# Tuning a nanobody against a DeoR family regulator

The starting design is a 125-residue nanobody whose three binding loops, CDR1, CDR2 and CDR3, sit against a DeoR family transcriptional regulator from Streptomyces, possibly just one domain of that protein.

Target sequence: MSAHRDRQNRLLDAIRTHGGTWNTSSVLDLYKLTDPGVVCRHTARRDLDVLHRTGHLTVINEPNNRHYELSVRHRAAA

Starting nanobody: QVQLVESGGGLVQAGGSLRLSCAASGRSVSTYSMGWFRQAPGKEREFVAAIRWANGNTYYADSVKGRFTISRDNAKNTVYLQMNSLKPEDTAVYYCAAIFILYPGDLHYFRPLYWGQGTQVTVSS

Folding the sequences together gives this model.
Amino acid sequence: MSAHRDRQNRLLDAIRTHGGTWNTSSVLDLYKLTDPGVVCRHTARRDLDVLHRTGHLTVINEPNNRHYELSVRHRAAA
Amino acid sequence: QVQLVESGGGLVQAGGSLRLSCAASGRSVSTYSMGWFRQAPGKEREFVAAIRWANGNTYYADSVKGRFTISRDNAKNTVYLQMNSLKPEDTAVYYCAAIFILYPGDLHYFRPLYWGQGTQVTVSS
Repeated sequence: MSAHRDRQNRLLDAIRTHGGTWNTSSVLDLYKLTDPGVVCRHTARRDLDVLHRTGHLTVINEPNNRHYELSVRHRAAA
Repeated sequence: QVQLVESGGGLVQAGGSLRLSCAASGRSVSTYSMGWFRQAPGKEREFVAAIRWANGNTYYADSVKGRFTISRDNAKNTVYLQMNSLKPEDTAVYYCAAIFILYPGDLHYFRPLYWGQGTQVTVSS
């Protein structure tokens, strides 16, 4: 399994566990704890986009505040 | 990206109560969990309590269980620490922190990312 896919799976697991709304900056904050070698905003943006395009996240486009949350179908994990 | 302002500290007699507040502002505040840490003179900063913003689940250090209650007001982006049955050993500077709770059953994975400036709590005998 590729290193990119492993990181993206860890991100998804954290989003499922923690909930809330996520943007590039909050993903980088998470990576400080889980993937400390990742410092590039492009990587965090790409990871969120992958999770959005694969149906795990819903994007919310607000002026100067693009962010993501778990898609409704995935929020009720139990 | 999160700014934290604590208030509510002061001097109180042993057995008394005090309520701390932590107002949070910034982008994606709901992403983070909020916690309280404290630092007594000459000691390291220690975990006190945390609340997961999204679902309201709470976590406490053993030394404060049953005496302290953490709560939130989502409309005000504010977290509270109600401290009852205060003891002189609770004397410390109390800090609000934004944290991630990665493994809820394992407090060793609580790692603060943003800190407030702190509020002094002094409990006299």

Residues are numbered sequentially along each chain, without an antibody numbering scheme. Every structure and outcome here is a computational prediction, and none comes from an experiment.

The nanobody's Phe100, in CDR3, lies against target His18, Trp22, Asp29, Leu30 and Leu33. Its Tyr32 and Tyr114 both hydrogen-bond to target Asp29. CDR1 also makes hydrogen bonds to target Thr21, Asn23 and Asn64, while CDR2 meets target Thr17 and Gly19.

Each mutant is built on the best design so far, called the baseline. Mutations are always in the nanobody.

## Leu102 to Tyr and Tyr114 to Phe

With Leu102 to Tyr and Tyr114 to Phe, both in CDR3, predicted affinity is far lower, and the baseline stays. Leu102 packs on target Leu33, and Tyr114 hydrogen-bonds to target Asp29. The mutant has no reliable pose to inspect. Phenylalanine lacks the hydroxyl for that bond, a plausible cost, but the bulkier residue at 102 could also contribute.

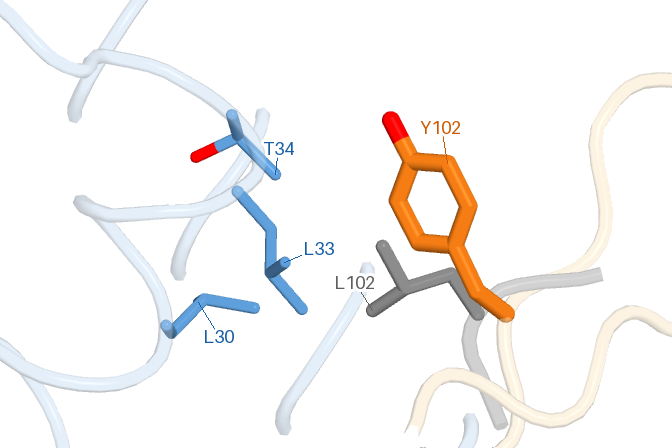
Leu102 to Tyr beside target Leu30, Leu33 and Thr34, with the old side chain gray, the new one orange and target residues blue. These views use one predicted model apiece and draw its polar contacts as dashes; the text goes by what most predictions agree on, which may be fewer bonds.

## Ser28 to Tyr and Phe100 to Tyr

The mutant carrying Ser28 to Tyr and Phe100 to Tyr ranks lower and is dropped. In the baseline, CDR1's Ser28 hydrogen-bonds to target Asn23, and Phe100 occupies a largely hydrophobic patch. Burying a hydroxyl there may be costly, though the new pose is too uncertain to tell.

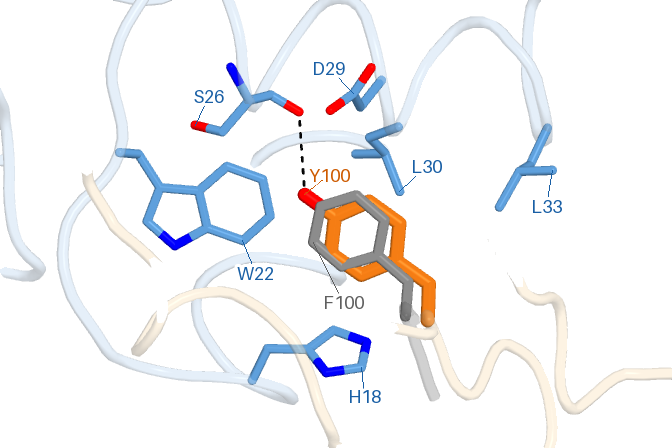
Phe100 to Tyr among target His18, Trp22, Ser26, Asp29, Leu30 and Leu33.

## Ser28 to Gln

Ser28 to Gln scores level with the baseline and is not kept. The longer side chain gives up the hydrogen bond to target Asn23, rests against that residue instead, and bonds to target Thr21 and Asn65. The new contacts seem only to compensate for the old one.

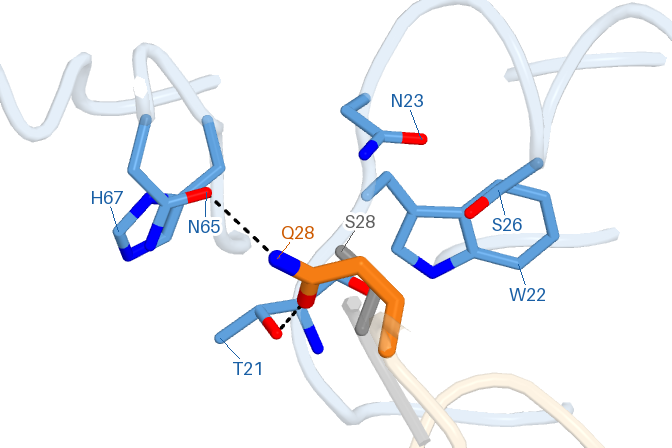
Ser28 to Gln with target Thr21, Trp22, Asn23, Ser26, Asn65 and His67.

## Ser33 to Asn, Arg111 to Lys and Leu113 to Tyr

Combining Ser33 to Asn, Arg111 to Lys and Leu113 to Tyr gives an inferior design by the score, so the baseline stands. CDR1's Ser33 only grazes target His18, while CDR3's Arg111 and Leu113 lean on target Leu33 and Asp29, respectively. That packing may be disturbed, but no dependable pose shows which mutation matters.

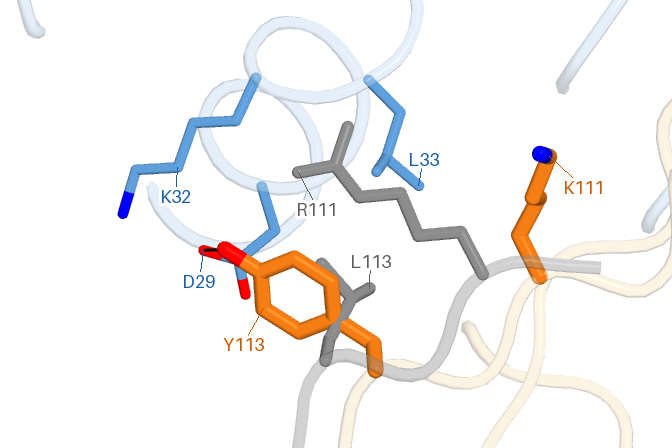
Leu113 to Tyr and Arg111 to Lys near target Asp29, Lys32 and Leu33.

## Arg27 to Lys and Ala54 to Thr

Arg27 to Lys in CDR1, with Ala54 to Thr in CDR2, leaves predicted affinity about the same. Lysine preserves arginine's hydrogen bond to the backbone of target Asn64. Threonine keeps alanine's contact with target Gly19 and adds a bond to the target's His18 backbone, while nanobody Tyr32 gains packing on target Ser26. These additions bring no clear benefit, and neither mutation is kept.

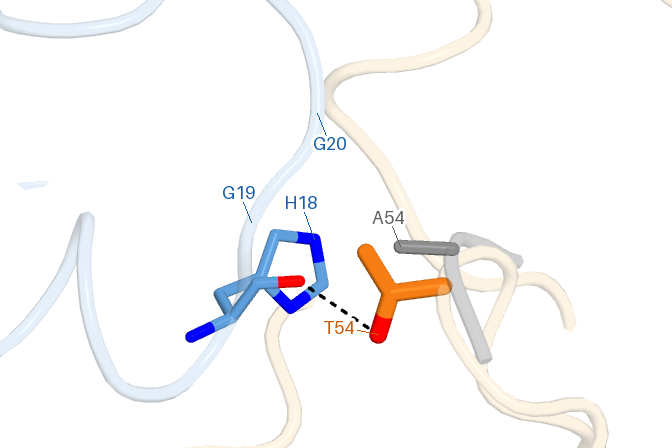
Ala54 to Thr beside target His18, Gly19 and Gly20.

## Thr31 to Leu and Phe100 to Met

Thr31 to Leu plus Phe100 to Met scores below the baseline and is discarded. CDR1's Thr31 hydrogen-bonds to the backbone of target Thr21 and touches target Trp22 and Ser26. Leucine has no hydroxyl to offer, and flexible methionine lacks Phe100's flat ring. Either loss could explain the result, as the pose is unresolved.

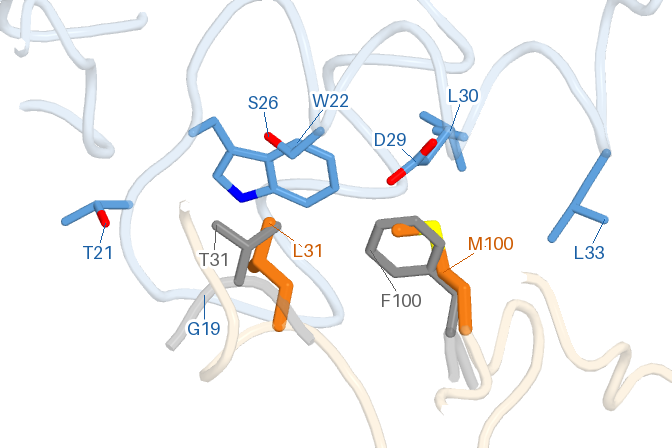
Phe100 to Met and Thr31 to Leu with target Gly19, Thr21, Trp22, Ser26, Asp29, Leu30 and Leu33.

## Tyr32 to Ile

Predicted affinity is lower for Tyr32 to Ile, in CDR1, so tyrosine stays. Tyr32 both packs against target Asp29 and hydrogen-bonds to it. The mutant cannot be placed with confidence, but a short, branched hydrocarbon is unlikely to do both jobs.

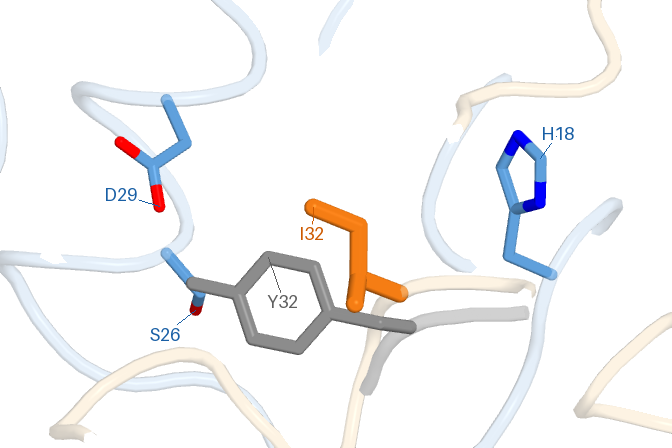
Tyr32 to Ile near target His18, Ser26 and Asp29.

## Ser28 to Gly, Tyr32 to His and Leu102 to Lys

Together, Ser28 to Gly, Tyr32 to His and Leu102 to Lys rank lower and are rejected. Glycine removes the side chain that bonds to target Asn23, histidine has less reach toward target Asp29, and lysine puts a charge where leucine meets target Leu33. All are possible costs, with no trustworthy pose to separate them.

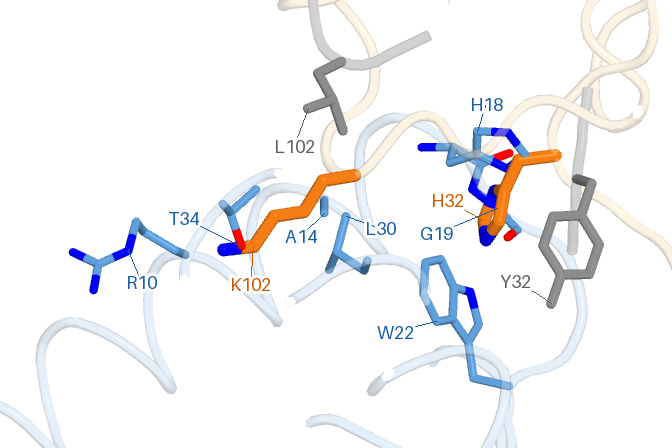
Leu102 to Lys and Tyr32 to His, laid onto the baseline's pose, with target Arg10, Ala14, His18, Gly19, Trp22, Leu30 and Thr34.

## Ser30 to Thr and Tyr32 to Trp

The CDR1 pair Ser30 to Thr and Tyr32 to Trp is inferior by the score and is set aside. Threonine retains a hydroxyl like the one Ser30 offers target Thr21. Tryptophan is the bigger change, a wider ring without tyrosine's hydroxyl for target Asp29. It is the likelier cause, although the pose is uncertain.

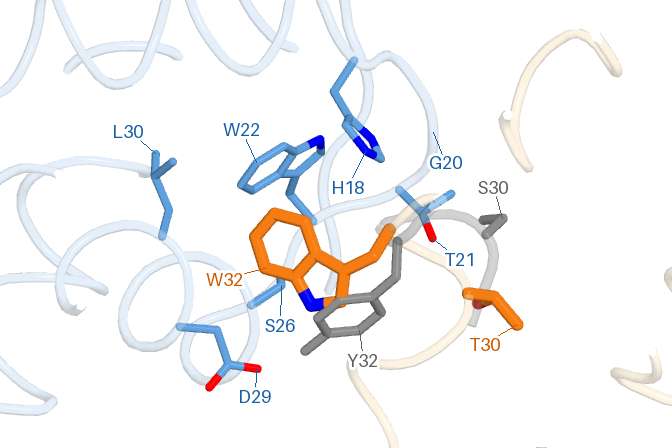
Tyr32 to Trp and Ser30 to Thr with target His18, Gly20, Thr21, Trp22, Ser26, Asp29 and Leu30.

## Arg27 to Gln, Ser28 to Tyr and Ser30 to Glu

Arg27 to Gln, Ser28 to Tyr and Ser30 to Glu rank about even with the baseline, which is retained. The original hydrogen bonds to target Asn64, Asn23 and Thr21 disappear. Tyr28 may compensate by lying against target Asn23, Asn65 and His67 and bonding to Asn65. Its tolerance here suggests that Phe100 to Tyr was the costly half of the earlier pair.

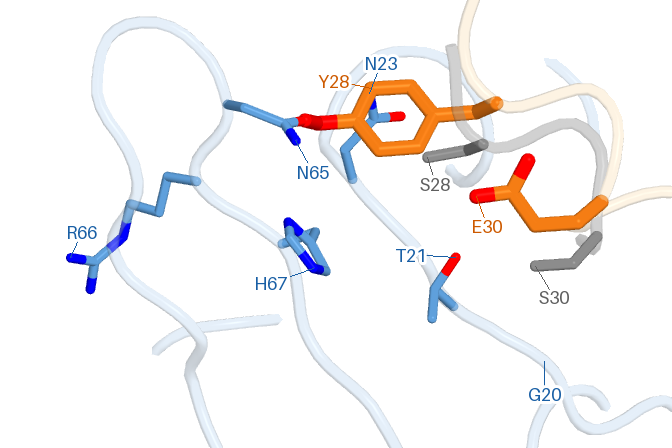
Ser28 to Tyr and Ser30 to Glu with target Gly20, Thr21, Asn23, Asn65, Arg66 and His67.

## Tyr32 to Arg

Tyr32 to Arg scores below the baseline and is not adopted. Arginine could in principle pair with target Asp29, yet no convincing pose emerges. Alongside the isoleucine, histidine and tryptophan mutants, this suggests that the site favors tyrosine's particular combination of ring and hydroxyl.

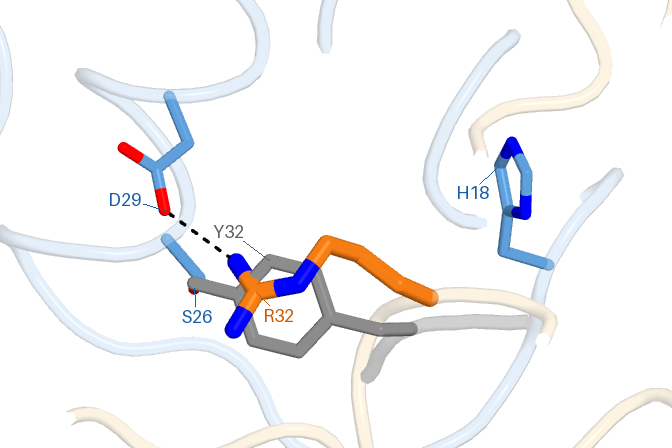
Tyr32 to Arg near target His18, Ser26 and Asp29.

## Thr31 to Ser and Ala54 to Ser

With Thr31 to Ser and Ala54 to Ser, predicted affinity is higher, and this mutant becomes the baseline. Ser31 keeps the bond to the target's Thr21 backbone and trades packing on target Trp22 and Ser26 for a hydrogen bond to Ser26. Ser54 exchanges contact with target Gly19 for backbone and side-chain bonds to the target's His18 backbone. Nanobody Tyr32 again packs on target Ser26. Small hydroxyl side chains may fit these polar groups well, but neither mutation is tested alone.

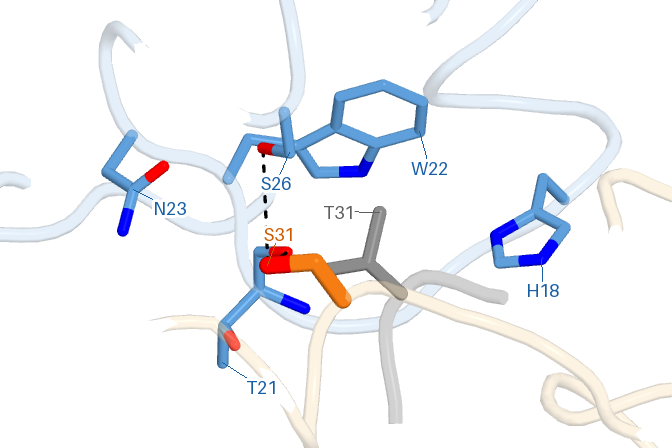
Thr31 to Ser with target His18, Thr21, Trp22, Asn23 and Ser26.

## Ser33 to Ala

Ser33 to Ala ranks higher and is carried forward. In the current baseline, Ser33 hydrogen-bonds to target His18 through both backbone and side chain, whereas alanine makes no lasting contact. Meanwhile, nanobody Ser30 gains a bond to the target's Thr21 backbone, and nanobody Ser31 and Leu102 pack on target Trp22 and Leu33, respectively. Removing the hydroxyl may let neighboring residues settle better, outweighing the lost bonds.

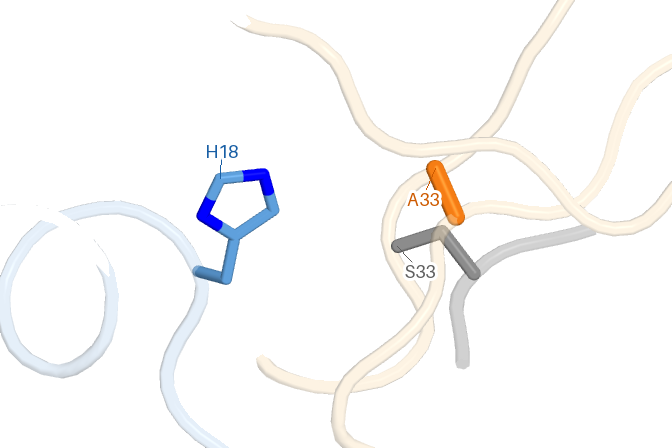
Ser33 to Ala beside target His18.

## Pro104 to Leu and His108 to Thr

Pro104 to Leu with His108 to Thr is inferior by the score, and both are dropped. Neither CDR3 position holds a contact with the target before or after. Farther away, nanobody Arg27 leaves target Asn64 for Ser25 and a salt bridge with Asp29, and nanobody Ser28 loses its bond to target Asn23. Losing proline's rigidity may alter the loop, but the contacts give no clear explanation.

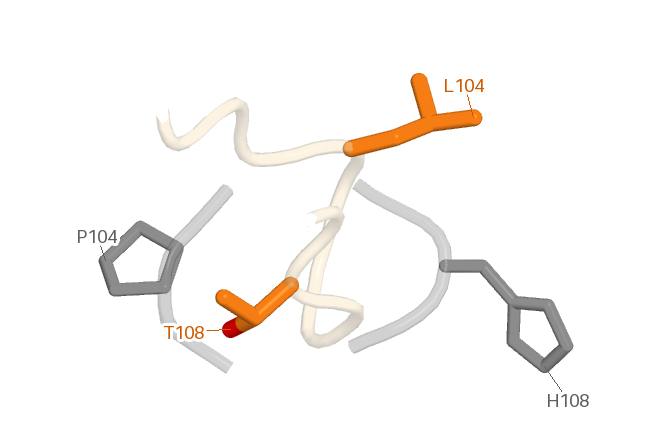
Pro104 to Leu and His108 to Thr, with the old nanobody laid onto the new pose and no target residue close enough to draw.

## Met34 to Leu and Arg52 to Ile

Met34 to Leu and Arg52 to Ile together score above the baseline and replace it. In CDR2, Arg52 packs only on target Thr17, while isoleucine covers both Thr17 and His18. A compact hydrophobic side chain plausibly suits this helix surface. CDR1 position 34 stays clear of the target, though an indirect contribution remains possible.

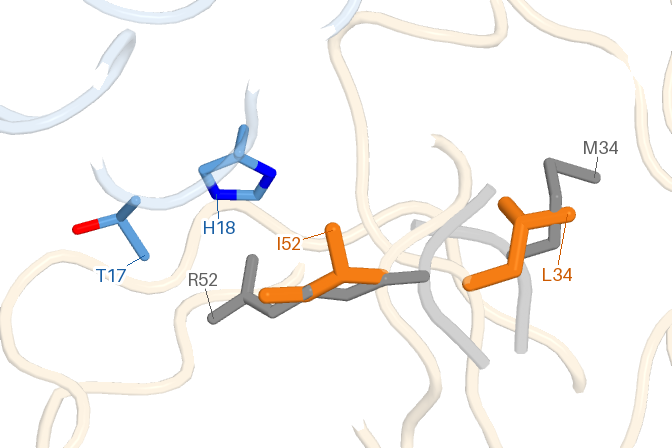
Arg52 to Ile and Met34 to Leu with target Thr17 and His18.

## Ile52 to Ala and Ile101 to Phe

Predicted affinity is lower after Ile52 to Ala and Ile101 to Phe, so both isoleucines remain. Alanine loses target His18 and only brushes Thr17. In CDR3, Phe101 keeps isoleucine's packing and backbone bond with target His18 and also reaches Thr17. Nanobody Ser30 and Ser54 gain contacts too. The lost packing at 52 may outweigh these gains, or the new ring may fit poorly.

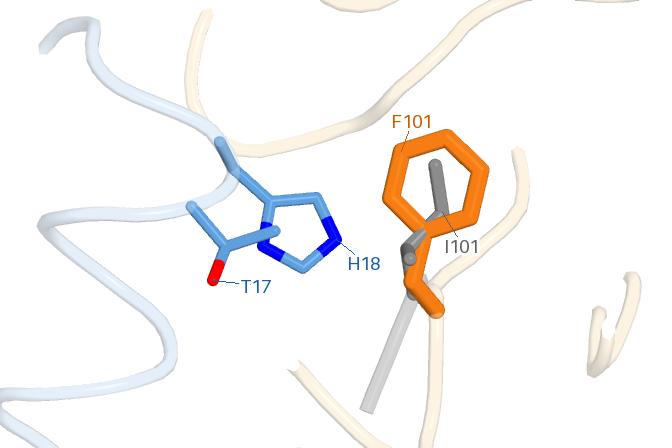
Ile101 to Phe against target Thr17 and His18.

## Ser30 to Thr, Ile52 to Asp and Leu102 to Phe

The mutant with Ser30 to Thr, Ile52 to Asp and Leu102 to Phe ranks far lower and is discarded. Thr30 preserves the bonds to target Thr21, and Phe102 extends leucine's current contact with target Thr34 to Leu30 and Leu33. Asp52, however, loses target Thr17 and His18. Nearby nanobody Ser54 loses target Gly19 and swaps its side-chain bond to the target's His18 backbone for a backbone one. Replacing hydrophobic packing with a charge at 52 is the likeliest cause, though it is not isolated.

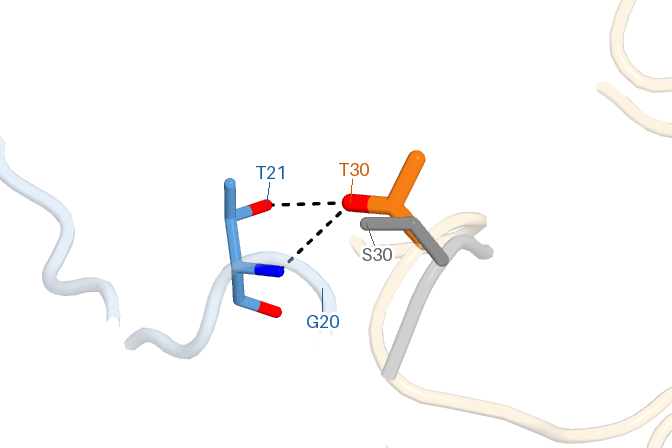
Ser30 to Thr beside target Gly20 and Thr21.

## Ile99 to Met, Tyr103 to Arg and Asp106 to Gly

Ile99 to Met, Tyr103 to Arg and Asp106 to Gly, all in CDR3, are superior by the score and form the new baseline. Position 99 still only skims target His18, Arg103 comes just within reach of target Thr17, and position 106 remains out of contact. Nanobody Ser31 loses its bond to target Ser26, while nanobody Arg27 gains packing on target Ser25 and a salt bridge with Asp29. That bridge also appears in the lower-ranking Pro104 and His108 mutant, so the contacts do not fully explain the gain.

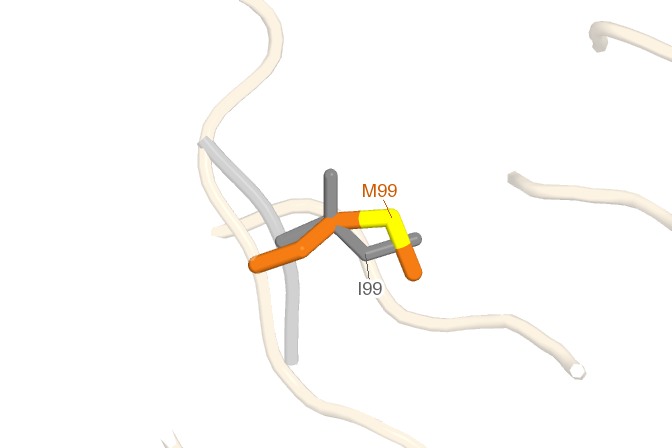
Ile99 to Met, with no target residue close enough to draw.

## What this target wants from a binder

The best design overall has far higher predicted affinity than the start and a confidently modelled interface. It carries Thr31 to Ser, Ser33 to Ala, Met34 to Leu, Arg52 to Ile, Ala54 to Ser, Ile99 to Met, Tyr103 to Arg and Asp106 to Gly.

Final nanobody: QVQLVESGGGLVQAGGSLRLSCAASGRSVSSYALGWFRQAPGKEREFVAAIIWSNGNTYYADSVKGRFTISRDNAKNTVYLQMNSLKPEDTAVYYCAAMFILRPGGLHYFRPLYWGQGTQVTVSS

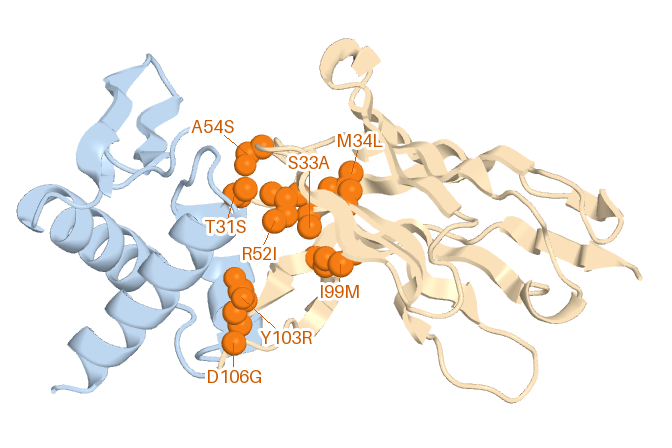
The whole final complex, with the target pale blue, the nanobody pale orange and side chains that differ from the start as orange spheres.

The predictions favor a hydrophobic center, with nanobody Phe100 against target His18, Trp22, Leu30 and Leu33, flanked by nanobody Leu102, Arg111 and Leu113. Target Asp29 is best served by the rings and hydroxyls of nanobody Tyr32 and Tyr114, joined by a salt bridge from Arg27.

Around target Thr17 and His18, they favor isoleucine at nanobody positions 52 and 101, with alanine at 33. Serines at nanobody positions 30, 31 and 54 suit the target stretch from His18 to Trp22, while nanobody positions 27 and 28 tolerate more variety.

The clearest change to avoid is replacing nanobody Tyr32. Mutants that alter Phe100, Leu102 or Tyr114, or put alanine or aspartate at 52, also rank lower, although each carries other mutations. Extra contacts alone do not reliably raise predicted affinity.